The starting design is an antibody Fv that sits against a helix near the C-terminal end of its target, an RTX toxin-activating lysine-acyltransferase from Rhodobacterales. Its heavy chain (HC) and light chain (LC) also reach neighbouring strands. All structures and binding outcomes here are computed predictions, not experimental measurements.

Target sequence: MTDQKGTFPTVDAQTFASVMGQAVWLMAMSKDHRELPIKTVEELLSPAILLKQFRLYSQGKQPLAFVIWASVSDEIKARLDSGGKLQELTEWRSGANIVVVECISPLHPADTFIEKFMASAQEAQANA

Starting design: VH: EVQLVQSGAEVKKPGASVKVSCKASGYTDDFEFLHWVRQAPGQGLEWIGGIFSDDGEKIYRRKFQGRVTMTADTSTSTVYMELSSLRSEDTAVYYCARRYKSAFAYWGQGTLVTVSS VL: DVQVTQSPSSLSASVGDRVTITCRSSQSLYAIRGRQGLSWYLHKPGKAPQLLIYEASNRASGVPDRFSGSGSGTDFTLTISSLQPEDFATYYCMQSVQYPRTFGQGTKVEIK

The two are predicted to dock like this:
Amino acid sequence: MTDQKGTFPTVDAQTFASVMGQAVWLMAMSKDHRELPIKTVEELLSPAILLKQFRLYSQGKQPLAFVIWASVSDEIKARLDSGGKLQELTEWRSGANIVVVECISPLHPADTFIEKFMASAQEAQANA
Amino acid sequence: EVQLVQSGAEVKKPGASVKVSCKASGYTDDFEFLHWVRQAPGQGLEWIGGIFSDDGEKIYRRKFQGRVTMTADTSTSTVYMELSSLRSEDTAVYYCARRYKSAFAYWGQGTLVTVSS
Amino acid sequence: DVQVTQSPSSLSASVGDRVTITCRSSQSLYAIRGRQGLSWYLHKPGKAPQLLIYEASNRASGVPDRFSGSGSGTDFTLTISSLQPEDFATYYCMQSVQYPRTFGQGTKVEIK
Repeated sequence: MTDQKGTFPTVDAQTFASVMGQAVWLMAMSKDHRELPIKTVEELLSPAILLKQFRLYSQGKQPLAFVIWASVSDEIKARLDSGGKLQELTEWRSGANIVVVECISPLHPADTFIEKFMASAQEAQANA
Repeated sequence: EVQLVQSGAEVKKPGASVKVSCKASGYTDDFEFLHWVRQAPGQGLEWIGGIFSDDGEKIYRRKFQGRVTMTADTSTSTVYMELSSLRSEDTAVYYCARRYKSAFAYWGQGTLVTVSS
Repeated sequence: DVQVTQSPSSLSASVGDRVTITCRSSQSLYAIRGRQGLSWYLHKPGKAPQLLIYEASNRASGVPDRFSGSGSGTDFTLTISSLQPEDFATYYCMQSVQYPRTFGQGTKVEIK
């Protein structure tokens, strides 16, 4: 499986288009995501991809799941815990709380990839 | 029906290694995350680590890092935990567990490992 | 690491009693979509632990409805509404919002 951990590298246009295409493909296959308005692409996927705050899990070249995460303040975490959402780009990096914002996993239980992401993210923090 | 069957009890000397197996039967998902939990005499439950059986990705509790190795054999639906450089405080019952959501819904019967000189 | 602390460490009760055990976390146990990463287990000597409650308030399959879980954020409660003879055991909470997974120290429920 392929994933990308959060760092601050530059995102070129070809990489952006490739990741966006795979994320939208997964949304289209997902019962939970396929009926979301197209504005979700701009409001959720674009920020995640531009900030490199996502993990794309694959088997070979087949995308399996797309996990979107943020590093948020206590205040923003409380909002997300109560069902709210991120409203500003600056909120995506507002603090130290790693949270999964969304998981698009049409072929396997989403909890599987959320667990993989959280284990990986916590190992990365411990080793940094 | 998910069942987890572990290998039998082991008696080891300090400094040795032990390898405990956990065989799953019933329905399994290719992305199963198997966990290991132990309980030393008179103590509570302690999580050791876990392994994804599909690709062998692992996470270990830091205190066991360097002494524990978890492996999976998908052809036999078996996960292994090996603990090396055994000490008397490693005497415990070792359980494998399978998650449902993030909780441990299915448990093996336990394997007593006794470390004595 | 997230710490979870149970209260009380032990208690004595009679069959039919209402029993309440609490679990307090050093950090919020909210997870994605407001789920609570807190579970409760029953453990008897010589037996494997048994899941009672997952996500703070959901009974696991086959668990009698005298067991209930409640709470959110950092404070959680397991309630046994009418203690039965088979309920004398040690109870553990576990947090599952981050690794390592951590258990409470246990609450031993003994016959009075």

Residues are numbered sequentially along each chain. HC Phe31 lies among target Leu64, His108, Thr112, Phe113 and Lys116. HC Asp54 and Asp55 form salt bridges with target Lys116, while LC Arg33, Arg35 and Arg101 pair with target Glu102, Asp111 and Glu115, respectively. Each variant is built on, and compared with, the best design so far, called the incumbent.

## Variant 1: HC R99K

Here HC R99K is examined. Predicted binding is diminished by it. In CDR-H3, Arg99 rests against target Asp111 and Glu115 and hydrogen-bonds to Thr112. With lysine, the complex cannot be placed reliably. The charge is retained, so arginine's flat, multi-donor guanidinium group may be what matters.

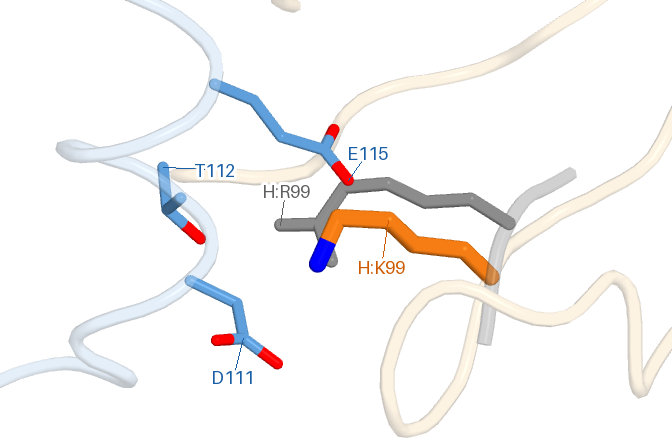
HC R99K beside target Asp111, Thr112 and Glu115, with the old side chain gray, the new one orange and target residues blue. Each close-up shows one of several predicted models, with close polar atoms joined by dashes; the description keeps to bonds found in a majority of the models.

## Variant 2: HC F31V

Predicted affinity after HC F31V: reduced. Phe31 in CDR-H1 reaches target Leu64, His108 and Phe113. Valine is also hydrophobic but probably too short to fill that space, although the variant yields no trustworthy pose to confirm this.

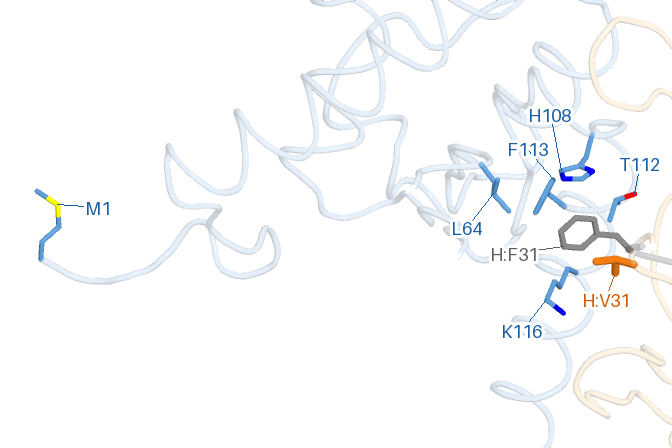
HC F31V with target Leu64, His108, Thr112, Phe113 and Lys116.

## Variant 3: LC S28R

When LC S28R is applied, binding is expected to weaken. Ser28 in CDR-L1 only grazes target Asp81. Arginine could in principle pair with that acid, but the modelled docking becomes uncertain, and the contacts do not explain the loss.

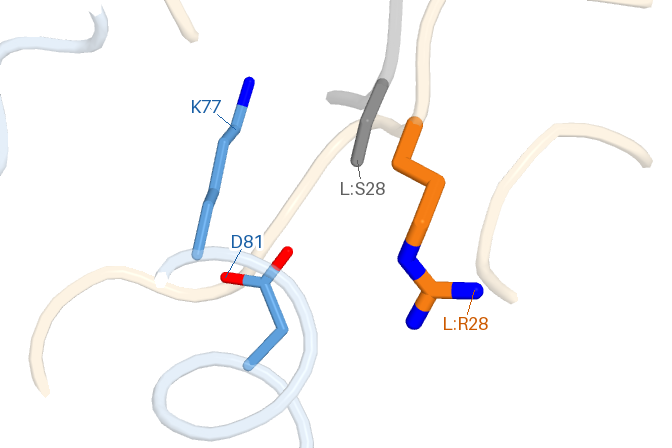
LC S28R with target Lys77 and Asp81.

## Variant 4: HC K101R and LC R33G

Here HC K101R and LC R33G are examined together. Modelled binding is diminished. HC Lys101 in CDR-H3 hardly meets target Asp111, whereas LC Arg33 in CDR-L1 forms a salt bridge with target Glu102. Glycine cannot keep that bridge, a plausible cost, but with paired mutations and no dependable pose the cause stays open.

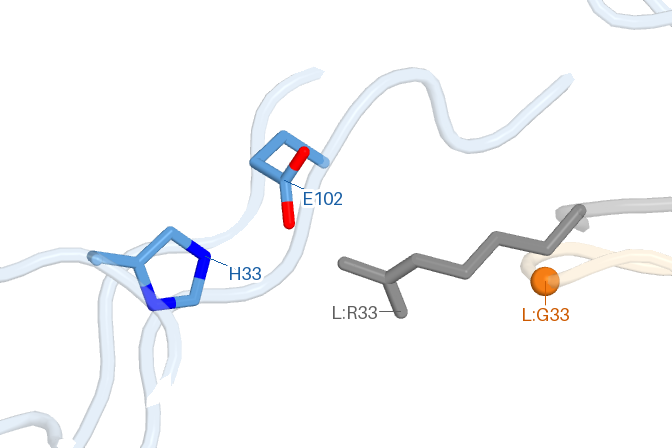
LC R33G with target His33 and Glu102.

## Variant 5: HC D55W and LC V97N

Computed affinity after HC D55W and LC V97N: reduced. Tryptophan replaces a CDR-H2 acid paired with target Lys116, and asparagine puts a polar group where CDR-L3 brushes target Met118. Either could hurt, and the new arrangement is too uncertain to interpret. The starting design remains the incumbent.

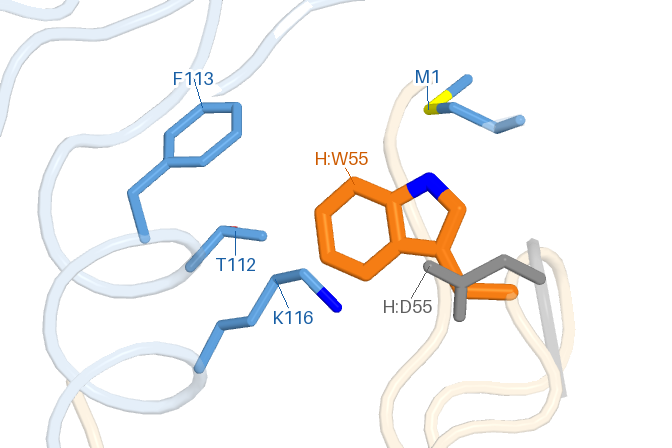
HC D55W with target Thr112, Phe113 and Lys116.

## Variant 6: HC F52T

When HC F52T is applied, binding is predicted to strengthen. Phe52 in CDR-H2 leans on target Glu115 and Lys116, while threonine hydrogen-bonds to Lys116. A small polar residue seems better suited to this charged surface.

CDR-H1 adjusts too. HC Asp29 and Glu32 gain hydrogen bonds to target His108 and Thr112, respectively, and HC Phe31 trades target Thr112 for Gln59. HC F52T is carried forward.

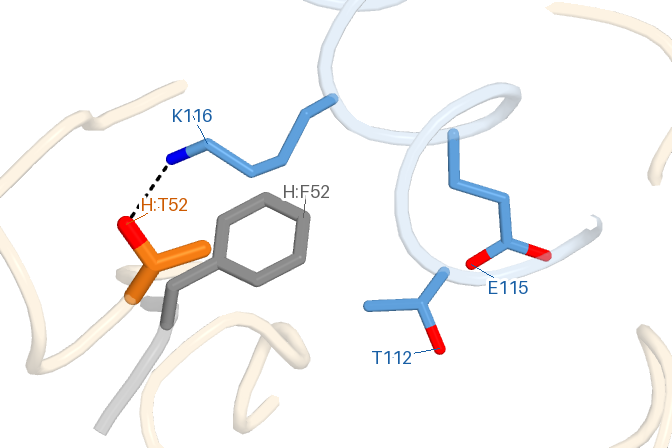
HC F52T with target Thr112, Glu115 and Lys116.

## Variant 7: HC E32D and F33Y

Here HC E32D and F33Y are examined. Predicted binding is diminished by the pair. In CDR-H1, the shorter Asp32 still touches target Thr112 but loses the hydrogen bond. HC Tyr33 keeps the ring's contacts with target Lys116 and Ala119 but leaves Glu115. New contacts from HC Arg99 apparently do not compensate.

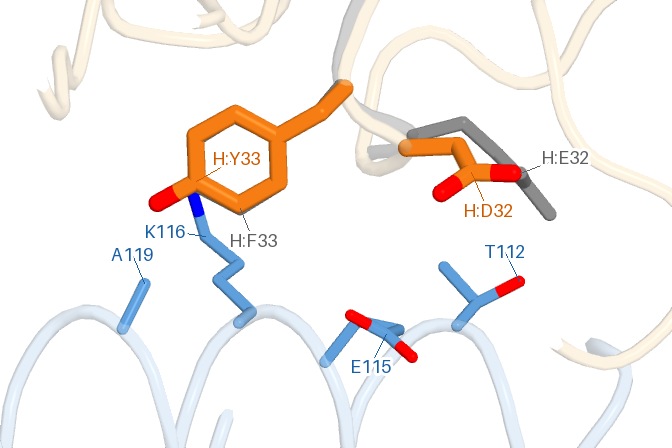
HC E32D and F33Y with target Thr112, Glu115, Lys116 and Ala119.

## Variant 8: LC Y99F

Predicted affinity after LC Y99F: greatly improved. In the incumbent, this CDR-L3 tyrosine contacts only target Ala119, its original hydrogen bond to Glu115 being absent. Phenylalanine settles against target Glu115, Met118 and Ala119 and makes a backbone hydrogen bond to Gln122. HC His35 also gains a hydrogen bond to target Glu115.

Burying an unpartnered hydroxyl is costly, so its removal may let the ring sit closer. This variant becomes the incumbent.

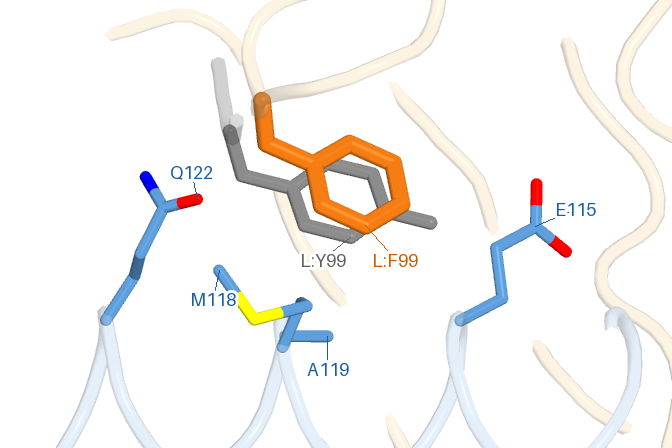
LC Y99F with target Glu115, Met118, Ala119 and Gln122.

## Variant 9: HC F31E and E32L

When HC F31E and E32L are applied, binding is expected to weaken sharply. Phe31 touches target Gln59, Leu64, His108, Phe113 and Lys116, while glutamate finds no lasting partner. HC Leu32 lies against target Thr112 and Lys116, but HC Asp29 and Thr52 lose their hydrogen bonds. Losing the ring probably contributes, as with F31V, though the mutations are not separated here.

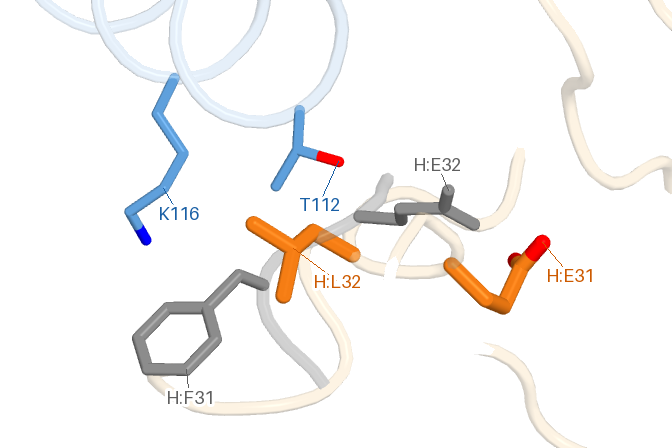
HC F31E and E32L with target Thr112 and Lys116, the old binder overlaid on the new pose.

## Variant 10: LC R33V

Here LC R33V is examined. Computed binding is diminished by it. Arginine hydrogen-bonds to target His33 and pairs with target Glu102, whereas valine makes no stable contact. Together with the earlier glycine variant, this suggests that the position needs reach and positive charge.

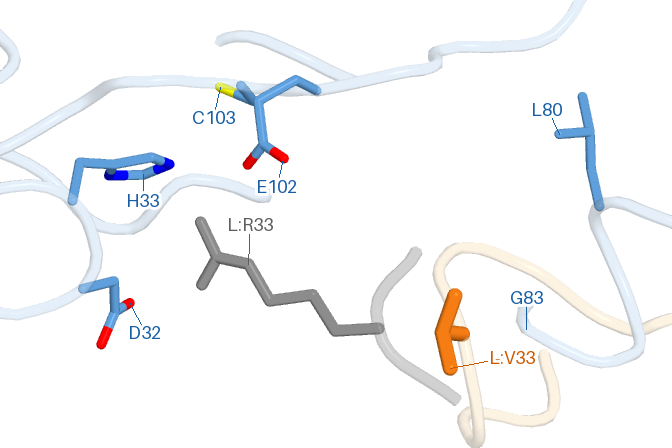
LC R33V with nearby target residues, including Asp32, His33 and Glu102.

## Variant 11: HC D29N

Modelled affinity after HC D29N: essentially unchanged. In CDR-H1, asparagine preserves the hydrogen bond to target His108, though with less packing. The negative charge therefore appears dispensable. The incumbent keeps Asp29.

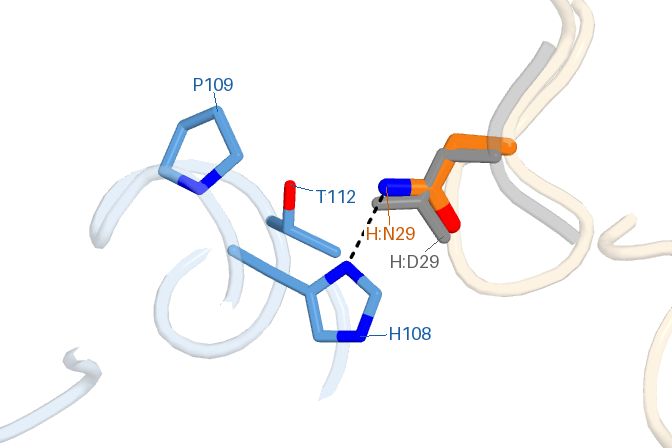
HC D29N with target His108, Pro109 and Thr112.

## Variant 12: HC S102L and LC G37L

When HC S102L and LC G37L are applied, binding is predicted to strengthen. HC Ser102 in CDR-H3 scarcely reaches target Asp111, while leucine lies against both Asp111 and Glu115. In CDR-L1, position 37 goes from no regular contact to a light touch on target Met118. LC Tyr30 also gains a backbone hydrogen bond to target Lys77.

The larger side chains may fill spare room, but neither can be credited alone. Both are carried forward.

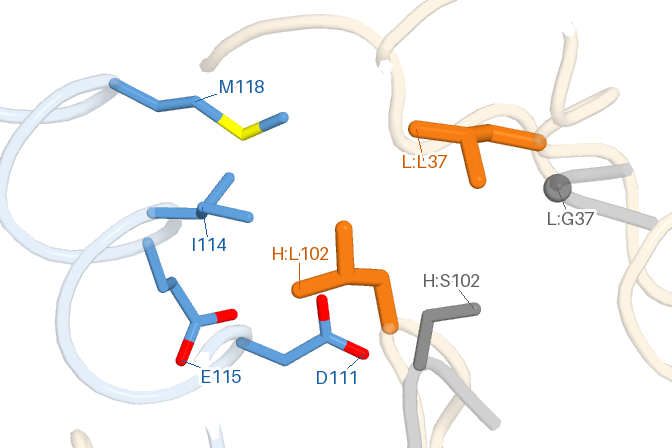
HC S102L and LC G37L with target Asp111, Ile114, Glu115 and Met118.

## Variant 13: HC F33Y

Here HC F33Y is examined alone. Predicted binding is largely unaffected by it. Either ring contacts target Glu115, Lys116 and Ala119, and the incumbent keeps phenylalanine. This points toward HC E32D as the liability in variant 7, although the background has since changed.

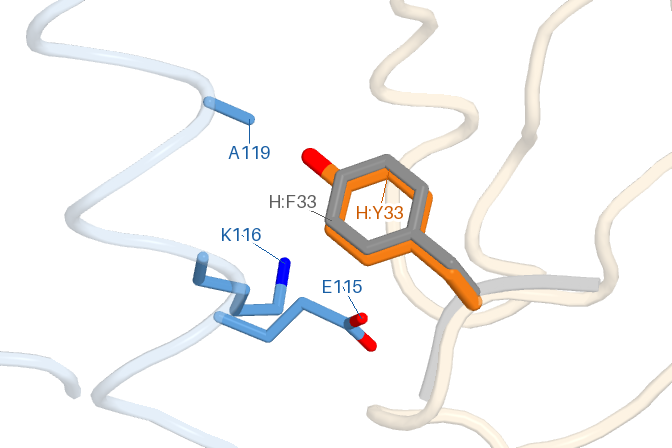
HC F33Y with target Glu115, Lys116 and Ala119.

## Variant 14: HC F31T and F33H

Expected affinity after HC F31T and F33H: reduced. Threonine fails to hold the target patch around Leu64 and Phe113, and histidine touches target Thr112 instead of Glu115, Lys116 and Ala119. HC Asp29 and Glu32 lose their hydrogen bonds as well. The original rings may help seat the whole loop, but their shares cannot be separated.

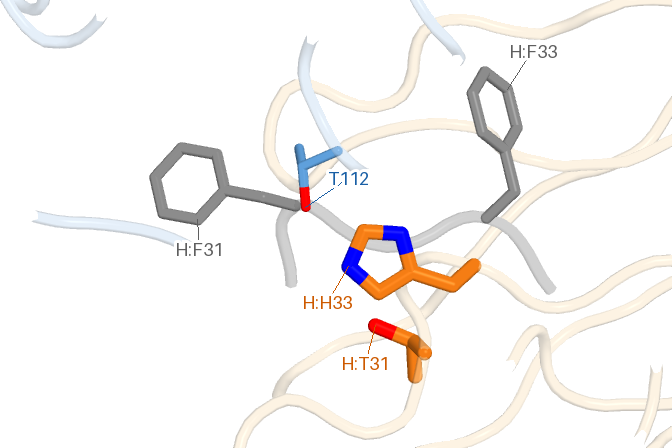
HC F31T and F33H with target Thr112, the old binder overlaid on the new pose.

## Variant 15: HC L102N

When HC L102N is applied, predicted binding stays about the same. Asparagine gives up leucine's contact with target Glu115 but keeps Asp111 and adds a hydrogen bond to it. HC Arg99 gains a salt bridge to target Glu115. Polar contacts seem able to replace the lost packing. The incumbent keeps leucine.

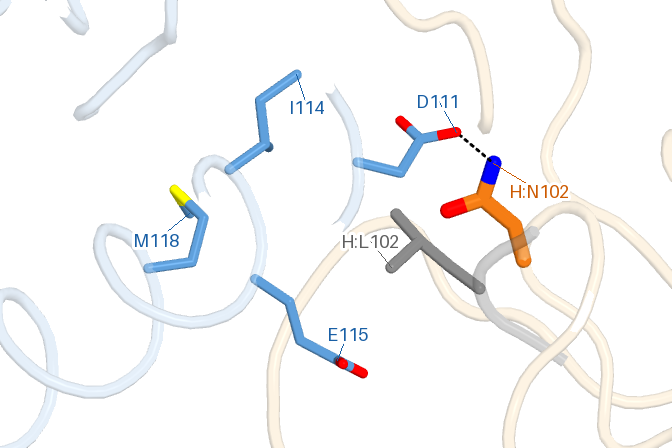
HC L102N with target Asp111, Ile114, Glu115 and Met118.

## The final design and the target's preferences

The best design is variant 12, carrying HC F52T and S102L with LC G37L and Y99F. It is predicted to bind far better than the starting design, and its interface is modelled with confidence.

Final design: VH: EVQLVQSGAEVKKPGASVKVSCKASGYTDDFEFLHWVRQAPGQGLEWIGGITSDDGEKIYRRKFQGRVTMTADTSTSTVYMELSSLRSEDTAVYYCARRYKLAFAYWGQGTLVTVSS VL: DVQVTQSPSSLSASVGDRVTITCRSSQSLYAIRGRQLLSWYLHKPGKAPQLLIYEASNRASGVPDRFSGSGSGTDFTLTISSLQPEDFATYYCMQSVQFPRTFGQGTKVEIK

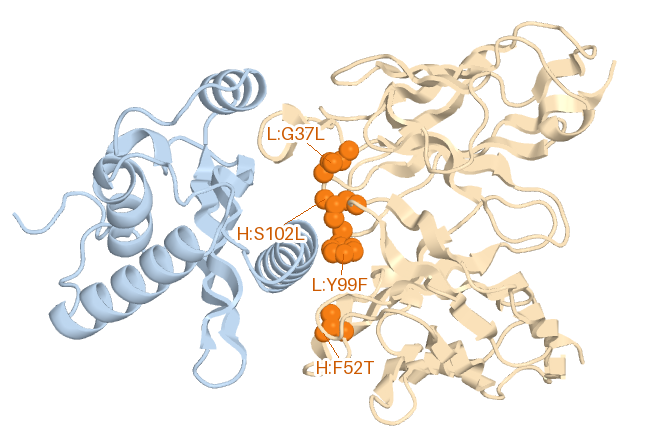
The final complex, with the target pale blue, the binder pale orange and the mutated side chains as orange spheres.

The predictions favor aromatic packing surrounded by complementary charges. HC Phe31 covers the target patch around Leu64 and Phe113, while LC Phe99, preferred over tyrosine, and either phenylalanine or tyrosine at HC 33 lie along the helix. Acids at HC 54, 55 and 57 surround target Lys116, and arginines at LC 33, 35 and 101 meet target Glu102, Asp111 and Glu115.

They also favor small, polar threonine at HC 52, with HC Arg99 and probably Glu32 retained for hydrogen bonds to target Thr112. HC 29 accepts aspartate or asparagine, and HC 102 accepts leucine or asparagine alongside LC Leu37. The changes to avoid are replacing the HC Phe31 ring with a small or charged group, removing salt-bridge partners, and assuming that any positive residue near a target acid will help, since neither lysine at HC 99 nor arginine at LC 28 is predicted to do so.